Designing an antibody against ribosomal protein uL30

The target is large ribosomal subunit protein uL30 from unclassified Acidobacteriota.

Target sequence: MSAAKKKQKTLTIQQVKSGIGRPEKHKKVLKSLGFTRLNQVRELADAPQIRGQIGKIPHLVVILGEEDAK

Starting antibody Fv, numbered sequentially along each chain: VH: EVQLVQSGRGLVRPGGSLRLSCAASGFTFSDTIMSWVRQGPGMGLEWVSTILETGNSSYYVDSVKGRFTISRDNSKDTLFLHMTSLRAEDTAVYYCAKKAQNIASPLVFDSWGQGTLVTVSS VL: DIVMTQSPSTLSASVGDRVTITCRASQSIKDDLAWYQQKPGKAPKLLMYKASNLHTGVPSRFSGSGSGTEFTLTISSLQTDDFATYYCQKPSLSSSTFGPGTKVEIK

Computed backbone of the complex, before any changes:
Amino acid sequence: MSAAKKKQKTLTIQQVKSGIGRPEKHKKVLKSLGFTRLNQVRELADAPQIRGQIGKIPHLVVILGEEDAK
Amino acid sequence: EVQLVQSGRGLVRPGGSLRLSCAASGFTFSDTIMSWVRQGPGMGLEWVSTILETGNSSYYVDSVKGRFTISRDNSKDTLFLHMTSLRAEDTAVYYCAKKAQNIASPLVFDSWGQGTLVTVSS
Amino acid sequence: DIVMTQSPSTLSASVGDRVTITCRASQSIKDDLAWYQQKPGKAPKLLMYKASNLHTGVPSRFSGSGSGTEFTLTISSLQTDDFATYYCQKPSLSSSTFGPGTKVEIK
Repeated sequence: MSAAKKKQKTLTIQQVKSGIGRPEKHKKVLKSLGFTRLNQVRELADAPQIRGQIGKIPHLVVILGEEDAK
Repeated sequence: EVQLVQSGRGLVRPGGSLRLSCAASGFTFSDTIMSWVRQGPGMGLEWVSTILETGNSSYYVDSVKGRFTISRDNSKDTLFLHMTSLRAEDTAVYYCAKKAQNIASPLVFDSWGQGTLVTVSS
Repeated sequence: DIVMTQSPSTLSASVGDRVTITCRASQSIKDDLAWYQQKPGKAPKLLMYKASNLHTGVPSRFSGSGSGTEFTLTISSLQTDDFATYYCQKPSLSSSTFGPGTKVEIK
């Protein structure tokens, strides 16, 4: 049984399309989100900076879920 | 060819335990999000659990939290569901399912196992 | 959590009929909706994703539409292979929700 406590929200995101053949600034955004390969899943803090980066490449990265921190 | 081959049927009394397995082939298992979905007799589909590709994170429907544990062995391309404290309402066919990859869609399941019947009865 | 409903619960139709199945979400899910077909004794089979995208290998007589809270699956000319139960799904990492199903039966 867990005690009540404040939890940081997380985003679970996945690279769903390759960065190959894309503009260099899109490849840099993929790298800044920590992606190194297609299909990789990342769990990141839900923060405005992170959502902003995801928004720059909505055709390459999808949000799978928004969860409370574990 | 993608294949998900599940363990055989289980019969267990209330309060009992059972571990289901799902052997994967035809895709890179260690890159793939996996789920269990169940279907009670004459009932619709109910999502049960999801595990991320590394096994570091897992998610459960409320009715099974604390009783069921999803796990994976990426060296053997195998998904598991360990069920404890089983109840009559857990009686269902349990399917393993894989997330579709390389599409900009959230967790849709493009391949399913054949199903494992679990019967919980006195 | 999002509640999914489907209508009708059961539908009787003849080969060649145009069939429409409706799925409703309790709050907007934009276009994030999938459809599955299930025959008795078989695992479900993905038909459509993102409301209107046909999955590979699914016959073109299946089509999907809708956004927000109301979605439809249409079979333009029903075939014998299409008598099955159809489920919509709101995909989610932690709370994926299926509709209750629509059974399409032979008239």

All structures and binding effects here come from computational models of the complex, and none has been measured.

1. What does heavy-chain Ala104→Gly do in CDR-H3? Predicted binding is essentially unchanged, and the starting design is kept. Alanine only grazes target Val16 and Val62, and glycine still brushes Val62, so the missing methyl group appears to contribute little.

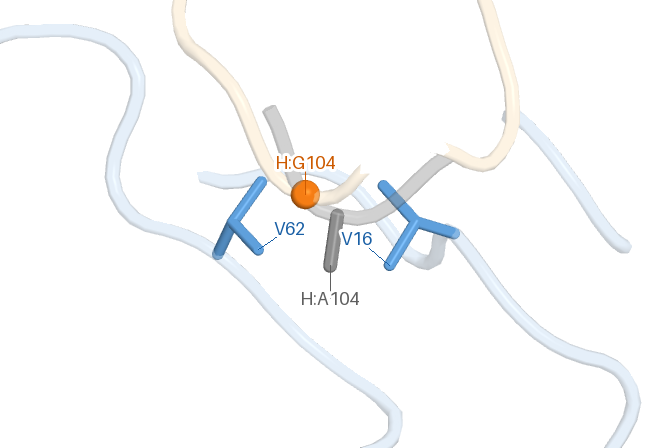
Heavy-chain Ala104→Gly near target Val16 and Val62, with the old side chain in gray, the new one in orange and target residues in blue. Only one of the repeated predictions is pictured each time, with dashes for its possible hydrogen bonds; the text goes by what most predictions agree on, which may be fewer bonds.

2. How does light-chain Leu93→Tyr fare in CDR-L3? It is predicted to weaken binding greatly. Leucine rests against Thr12 on a target strand, whereas the tyrosine design has no reliable placement. A large, rigid ring may not fit where the leucine does.

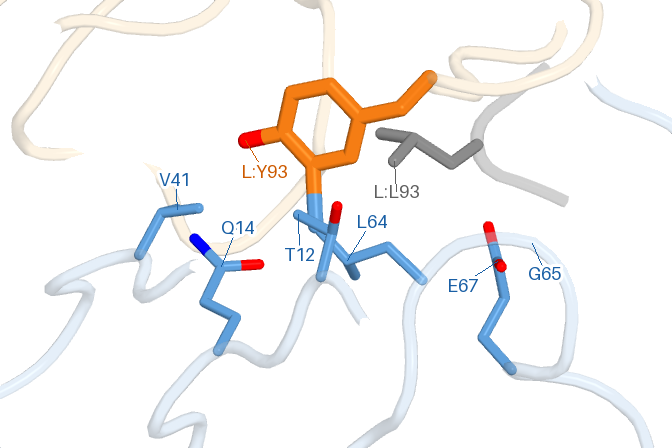
Light-chain Leu93→Tyr with target Thr12, Leu64, Gly65 and Glu67.

3. What follows from heavy-chain Asn102→Arg in CDR-H3? The design underperforms badly in silico. Asparagine hydrogen-bonds to target Asn39, but with arginine the model cannot settle on a complex. A long, positive side chain may be a poor substitute for a neutral amide here.

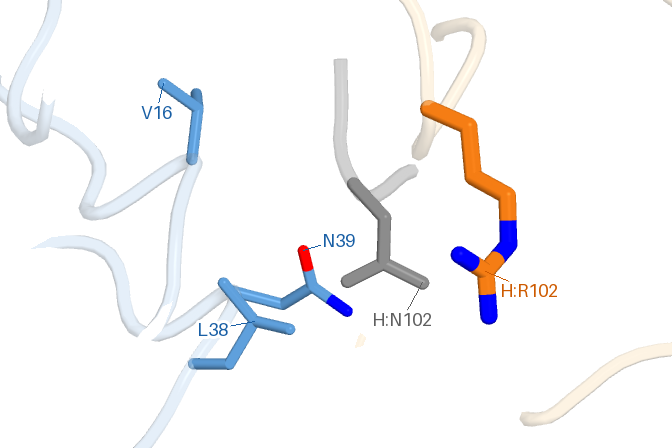
Heavy-chain Asn102→Arg with target Val16, Leu38 and Asn39.

4. What about heavy-chain Ser57→Glu in CDR-H2? This substitution is predicted to diminish binding. The serine hydroxyl hydrogen-bonds to target Glu43. The new design's position is uncertain, but replacing a hydrogen-bond donor with a negative charge beside another carboxylate plausibly causes repulsion.

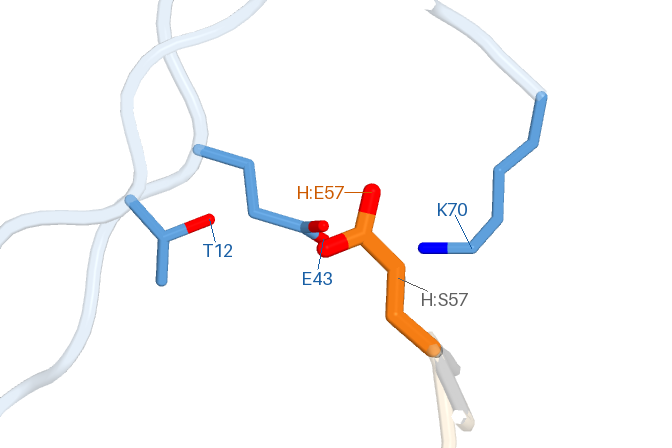
Heavy-chain Ser57→Glu laid onto the earlier pose, with target Thr12, Glu43 and Lys70.

5. How does heavy-chain Ile103→Val/Leu107→Arg change things in CDR-H3? The pair underperforms in silico and gives no dependable structure. Ile103 lightly touches target Val16, and Leu107 lightly touches target Leu64. Putting a charge near that leucine could be costly, though the effects of the two substitutions cannot be separated.

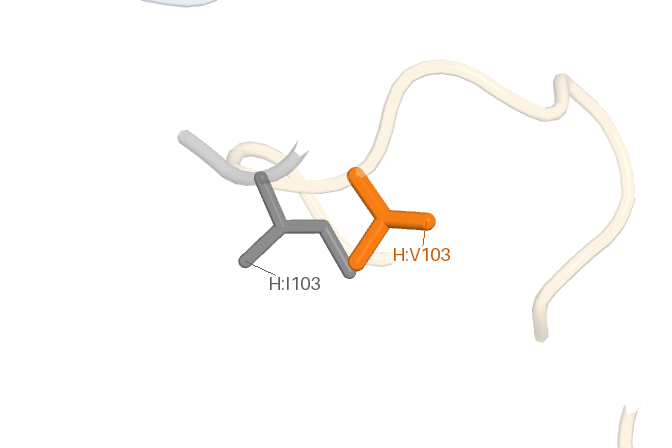
Heavy-chain Ile103→Val laid onto the earlier pose, with no target residue close enough to draw.

6. Does light-chain Ser94→Thr matter in CDR-L3? It is predicted to weaken binding sharply, and the docking becomes uncertain. Serine makes only a glancing contact with target Glu67, and threonine keeps the hydroxyl while adding a methyl group. The contacts do not explain so large an effect.

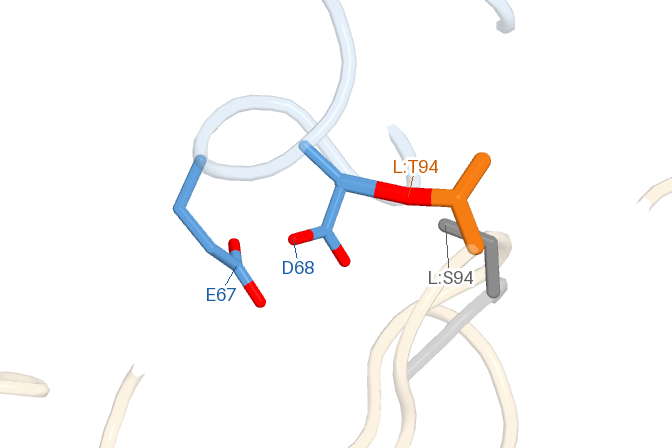
Light-chain Ser94→Thr with target Glu67 and Asp68.

7. What comes of heavy-chain Asn102→Asp/Ile103→Leu? Binding is predicted to diminish, with no trustworthy arrangement of the complex. Aspartate lacks the amide hydrogens that asparagine can offer target Asn39, and it adds a charge. Leucine also reshapes the side chain that skims target Val16, so either substitution could be responsible.

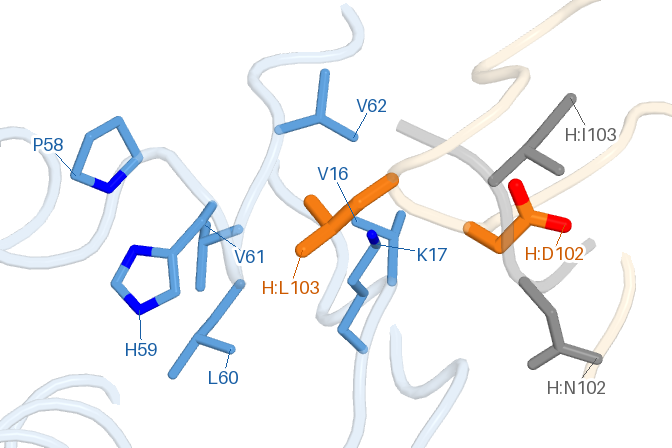
Heavy-chain Asn102→Asp/Ile103→Leu laid onto the earlier pose, with target Val16, Lys17 and Pro58 through Val62.

8. And heavy-chain Glu53→Asp/Asn102→Gln, in CDR-H2 and CDR-H3? This design outperforms the start in silico and becomes the best design so far, with both substitutions carried forward. Asp53 lies against target Val41, as the glutamate did. Gln102 trades the hydrogen bond to target Asn39 for contact with target Leu38. Elsewhere, heavy-chain Lys99 gains contact with target Leu64, while heavy-chain Tyr59 loses its hydrogen bond to target Glu43. The longer neutral amide may reach the target loop better, but neither substitution can be credited alone.

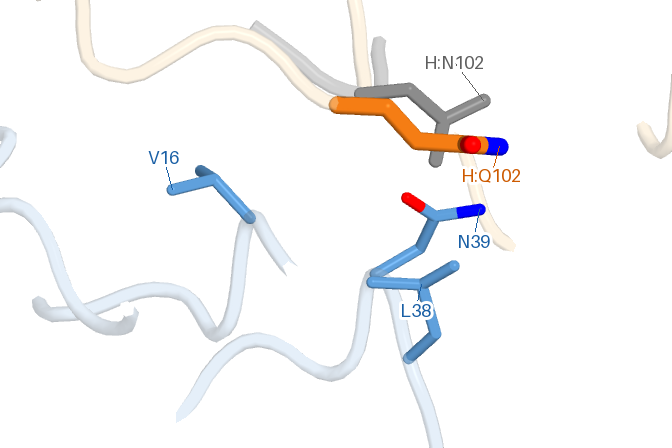
Heavy-chain Asn102→Gln with target Val16, Leu38 and Asn39.

9. Where does heavy-chain Asp31→Ser/Ser105→Gly lead? It underperforms the best design so far by a wide margin in silico, leaving the binding geometry unresolved. Asp31, in CDR-H1, forms a salt bridge with target Arg37 that neutral serine cannot make. Ser105 only brushes target Val62 and Leu64, but glycine could loosen CDR-H3. Either may contribute.

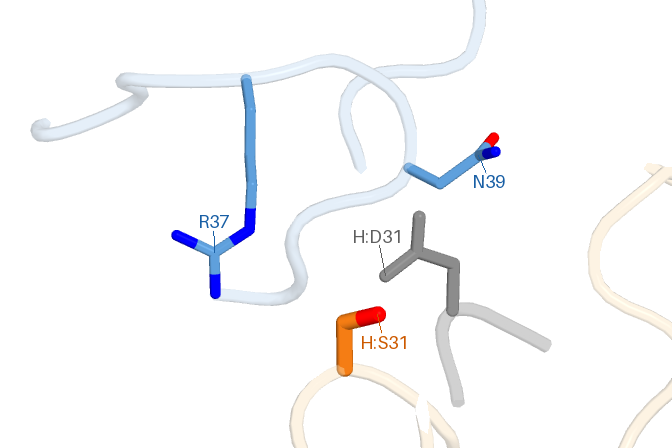
Heavy-chain Asp31→Ser with target Arg37 and Asn39.

10. What is the effect of heavy-chain Ile103→Trp/Ser105→Val? The pair is predicted to diminish binding severely. The original residues sit at the fringe of target Val16, Val62 and Leu64, and their larger replacements yield no convincing complex. Crowding or a distorted CDR-H3 is possible, though the cause cannot be assigned to one position.

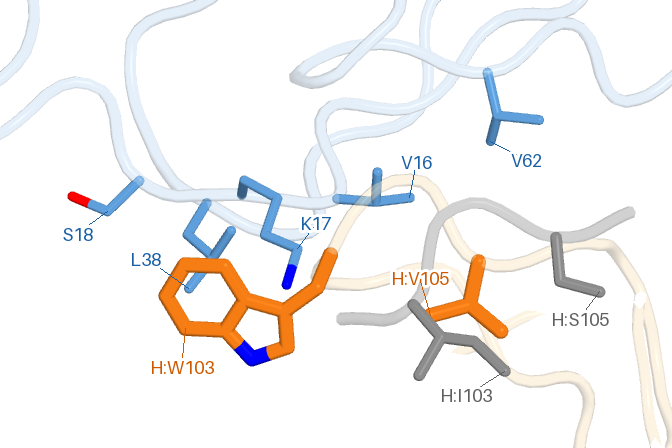
Heavy-chain Ile103→Trp/Ser105→Val laid onto the earlier pose, with target Val16, Lys17, Leu38 and Val62.

11. How does heavy-chain Asp31→Glu/Tyr59→Gln compare? It is predicted to weaken binding substantially, and the antibody cannot be placed with confidence. Glutamate keeps the charge that pairs with target Arg37 but carries it farther out. Glutamine removes the CDR-H2 aromatic ring that leans on target Glu67. Altered reach, lost packing or both could be the cause.

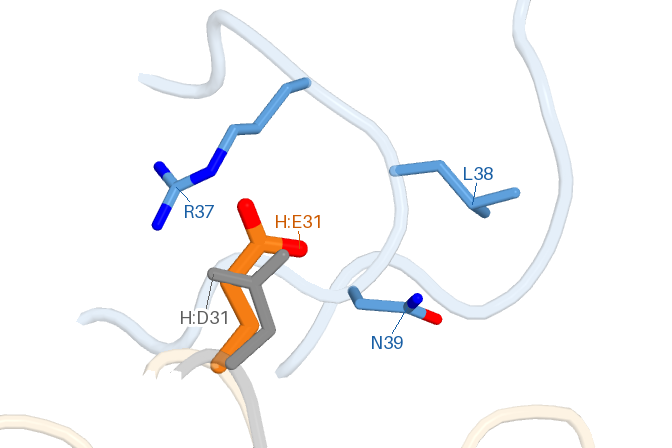
Heavy-chain Asp31→Glu laid onto the earlier pose, with target Arg37, Leu38 and Asn39.

12. What happens with light-chain Leu93→Phe? In silico it underperforms heavily, with no clear binding mode. Leucine here nestles against target Thr12 and Gly65. Because phenylalanine fares as tyrosine did, the trouble probably lies in the aromatic ring they share and not in tyrosine's hydroxyl.

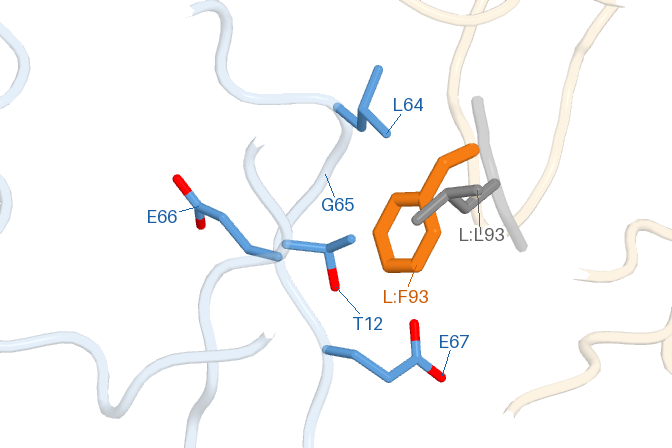
Light-chain Leu93→Phe with target Thr12 and Leu64 through Glu67.

13. What does heavy-chain Ala104→Leu bring? It is predicted to boost binding greatly, and this is now the best design so far. Where alanine only skims target Val16, leucine presses against both Val16 and His59. Heavy-chain Gln102 also gains a backbone hydrogen bond to target Lys17, although heavy-chain Gln101 loses contact with target Asn39. Leucine appears to fill a partly nonpolar space that alanine and glycine are both too small to use, which would explain why those two behave alike.

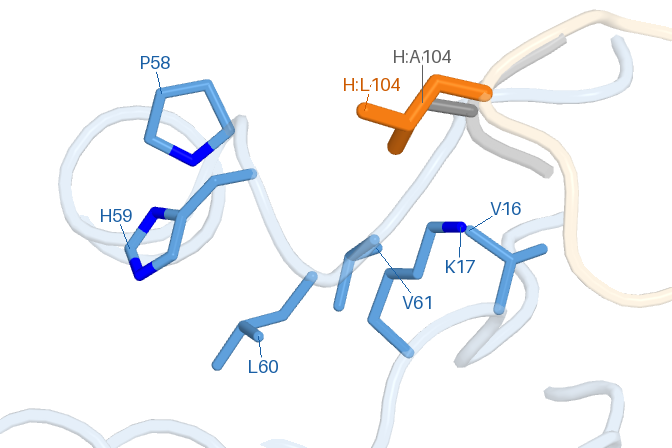
Heavy-chain Ala104→Leu with target Val16, Lys17 and Pro58 through Val61.

14. How does heavy-chain Leu104→Val fare together with light-chain Leu93→Phe? Predicted binding weakens drastically, and no reliable complex emerges. Valine has less reach toward target Val16 and His59. Phenylalanine replaces a leucine that now contacts target Thr12, Gly65 and Glu67 and shares a backbone hydrogen bond with target Leu64. Since Leu93→Phe is already very costly alone, this design says little about valine.

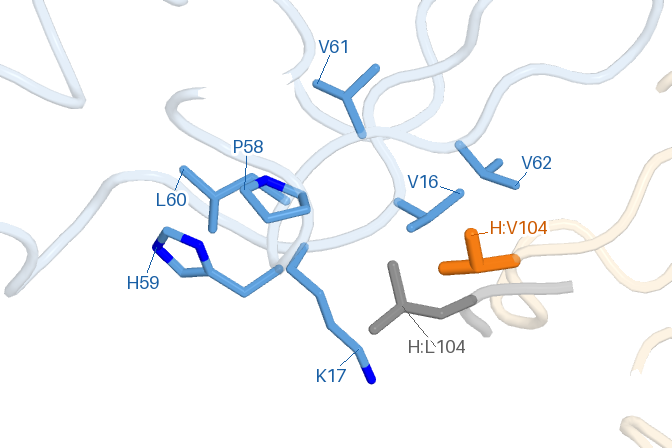
Heavy-chain Leu104→Val laid onto the earlier pose, with target Val16, His59 and Val62.

15. What about heavy-chain Leu104→Ile/Ser105→Arg? The design greatly underperforms the best design so far in silico, and its orientation is uncertain. Isoleucine branches closer to the backbone than leucine and may meet target Val16 and His59 differently. Arginine brings bulk and charge to a position bordering the nonpolar target residues Val62 and Leu64. Either could account for the loss.

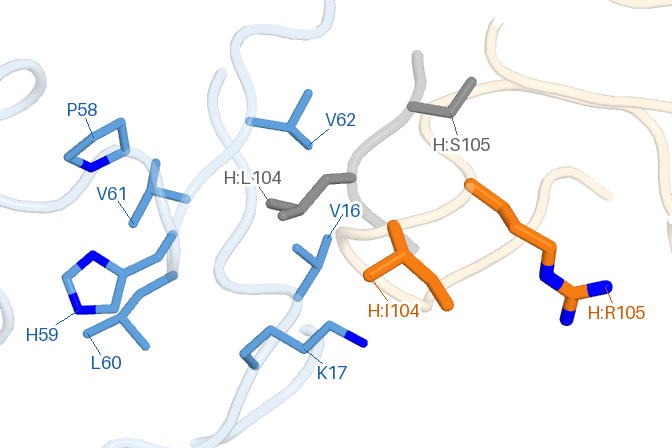
Heavy-chain Leu104→Ile/Ser105→Arg laid onto the earlier pose, with target Val16, His59 and Val62.

16. What does heavy-chain Gln102→Gly do? It leaves predicted binding about level, so glutamine stays. In the best design so far, Gln102 contacts target Leu38 and hydrogen-bonds to target Asn39. Glycine gives up both but keeps the backbone hydrogen bond to target Lys17, and heavy-chain Gln101 regains contact with Asn39. The side chain thus seems dispensable in this setting, and the earlier arginine and aspartate designs may suffer more from what they add than from what they remove.

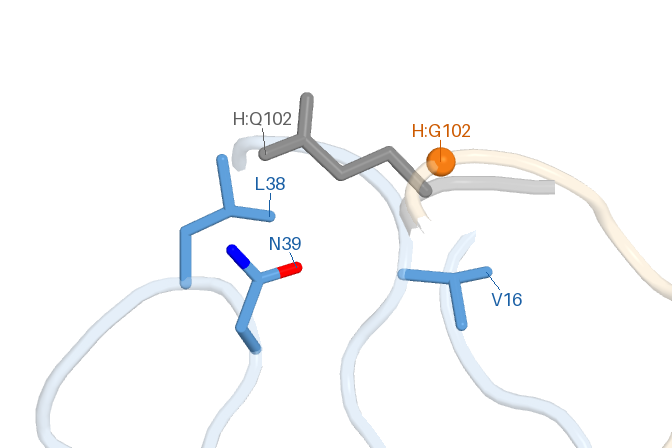
Heavy-chain Gln102→Gly with target Val16, Leu38 and Asn39.

17. What results from heavy-chain Asn56→Ser/Leu107→Val? The pair is predicted to strengthen binding, and both substitutions are kept. Asn56, in CDR-H2, has no consistent target contact, whereas serine hydrogen-bonds to target Glu43. Val107 gives up the leucine's contact with target Leu64. The new hydrogen bond is a plausible source of the gain, but neither substitution is tested alone.

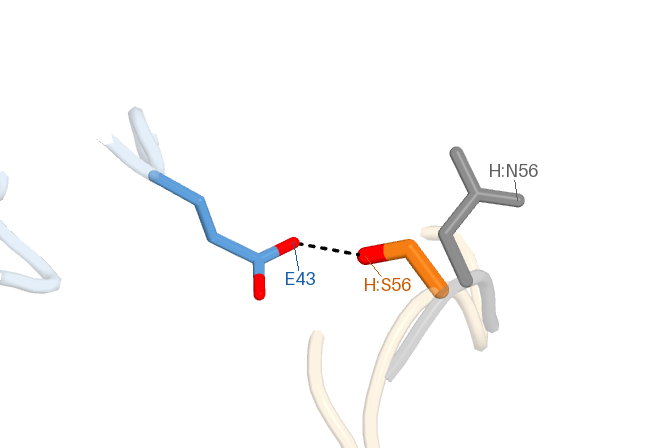
Heavy-chain Asn56→Ser with target Glu43.

This last design is the best overall. It carries heavy-chain Glu53→Asp/Asn56→Ser/Asn102→Gln/Ala104→Leu/Leu107→Val with an unchanged light chain, has a confidently modelled interface and far outperforms the start in silico.

Final sequence: VH: EVQLVQSGRGLVRPGGSLRLSCAASGFTFSDTIMSWVRQGPGMGLEWVSTILDTGSSSYYVDSVKGRFTISRDNSKDTLFLHMTSLRAEDTAVYYCAKKAQQILSPVVFDSWGQGTLVTVSS VL: DIVMTQSPSTLSASVGDRVTITCRASQSIKDDLAWYQQKPGKAPKLLMYKASNLHTGVPSRFSGSGSGTEFTLTISSLQTDDFATYYCQKPSLSSSTFGPGTKVEIK

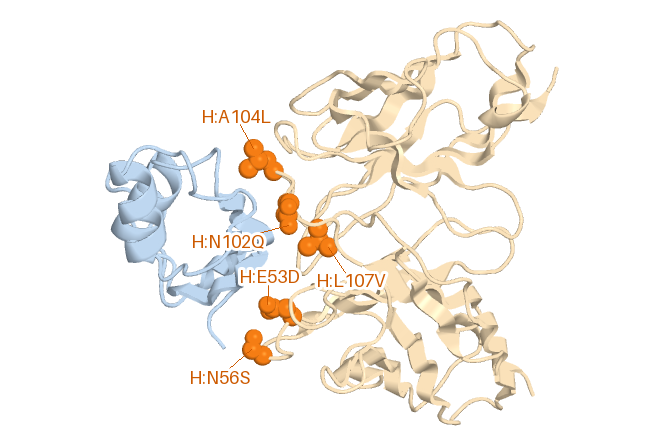
The whole final complex, with the target in pale blue, the antibody in pale orange and side chains that differ from the start as orange spheres.

What, then, does this target want from a binder? The predictions favor leucine at heavy-chain 104, filling the space by target Val16, His59 and Val62, which is the clearest gain from a single substitution. They also favor leucine at light-chain 93, against target Thr12, Leu64 and Gly65. Small hydroxyl side chains suit the target's acidic residues, with heavy-chain Ser56 and Ser57 bonding to Glu43 and light-chain Ser94 to Glu67.

Around these, the final model has heavy-chain Ile33, Leu52 and Asp53 covering target Val41, and heavy-chain Tyr59 against target Glu67. Heavy-chain Lys99 and Gln101 hydrogen-bond to target Gln14, and heavy-chain Asp31, earlier paired with target Arg37, now bonds to target Asn39. At heavy-chain 102, the predictions favor an uncharged residue whose backbone can meet target Lys17.

The predictions disfavor aromatic rings at light-chain 93, threonine at light-chain 94, glutamate at heavy-chain 57 and arginine at heavy-chain 102. They also lean against changing heavy-chain Asp31, Tyr59, Ile103 or Ser105, though that evidence comes only from paired substitutions.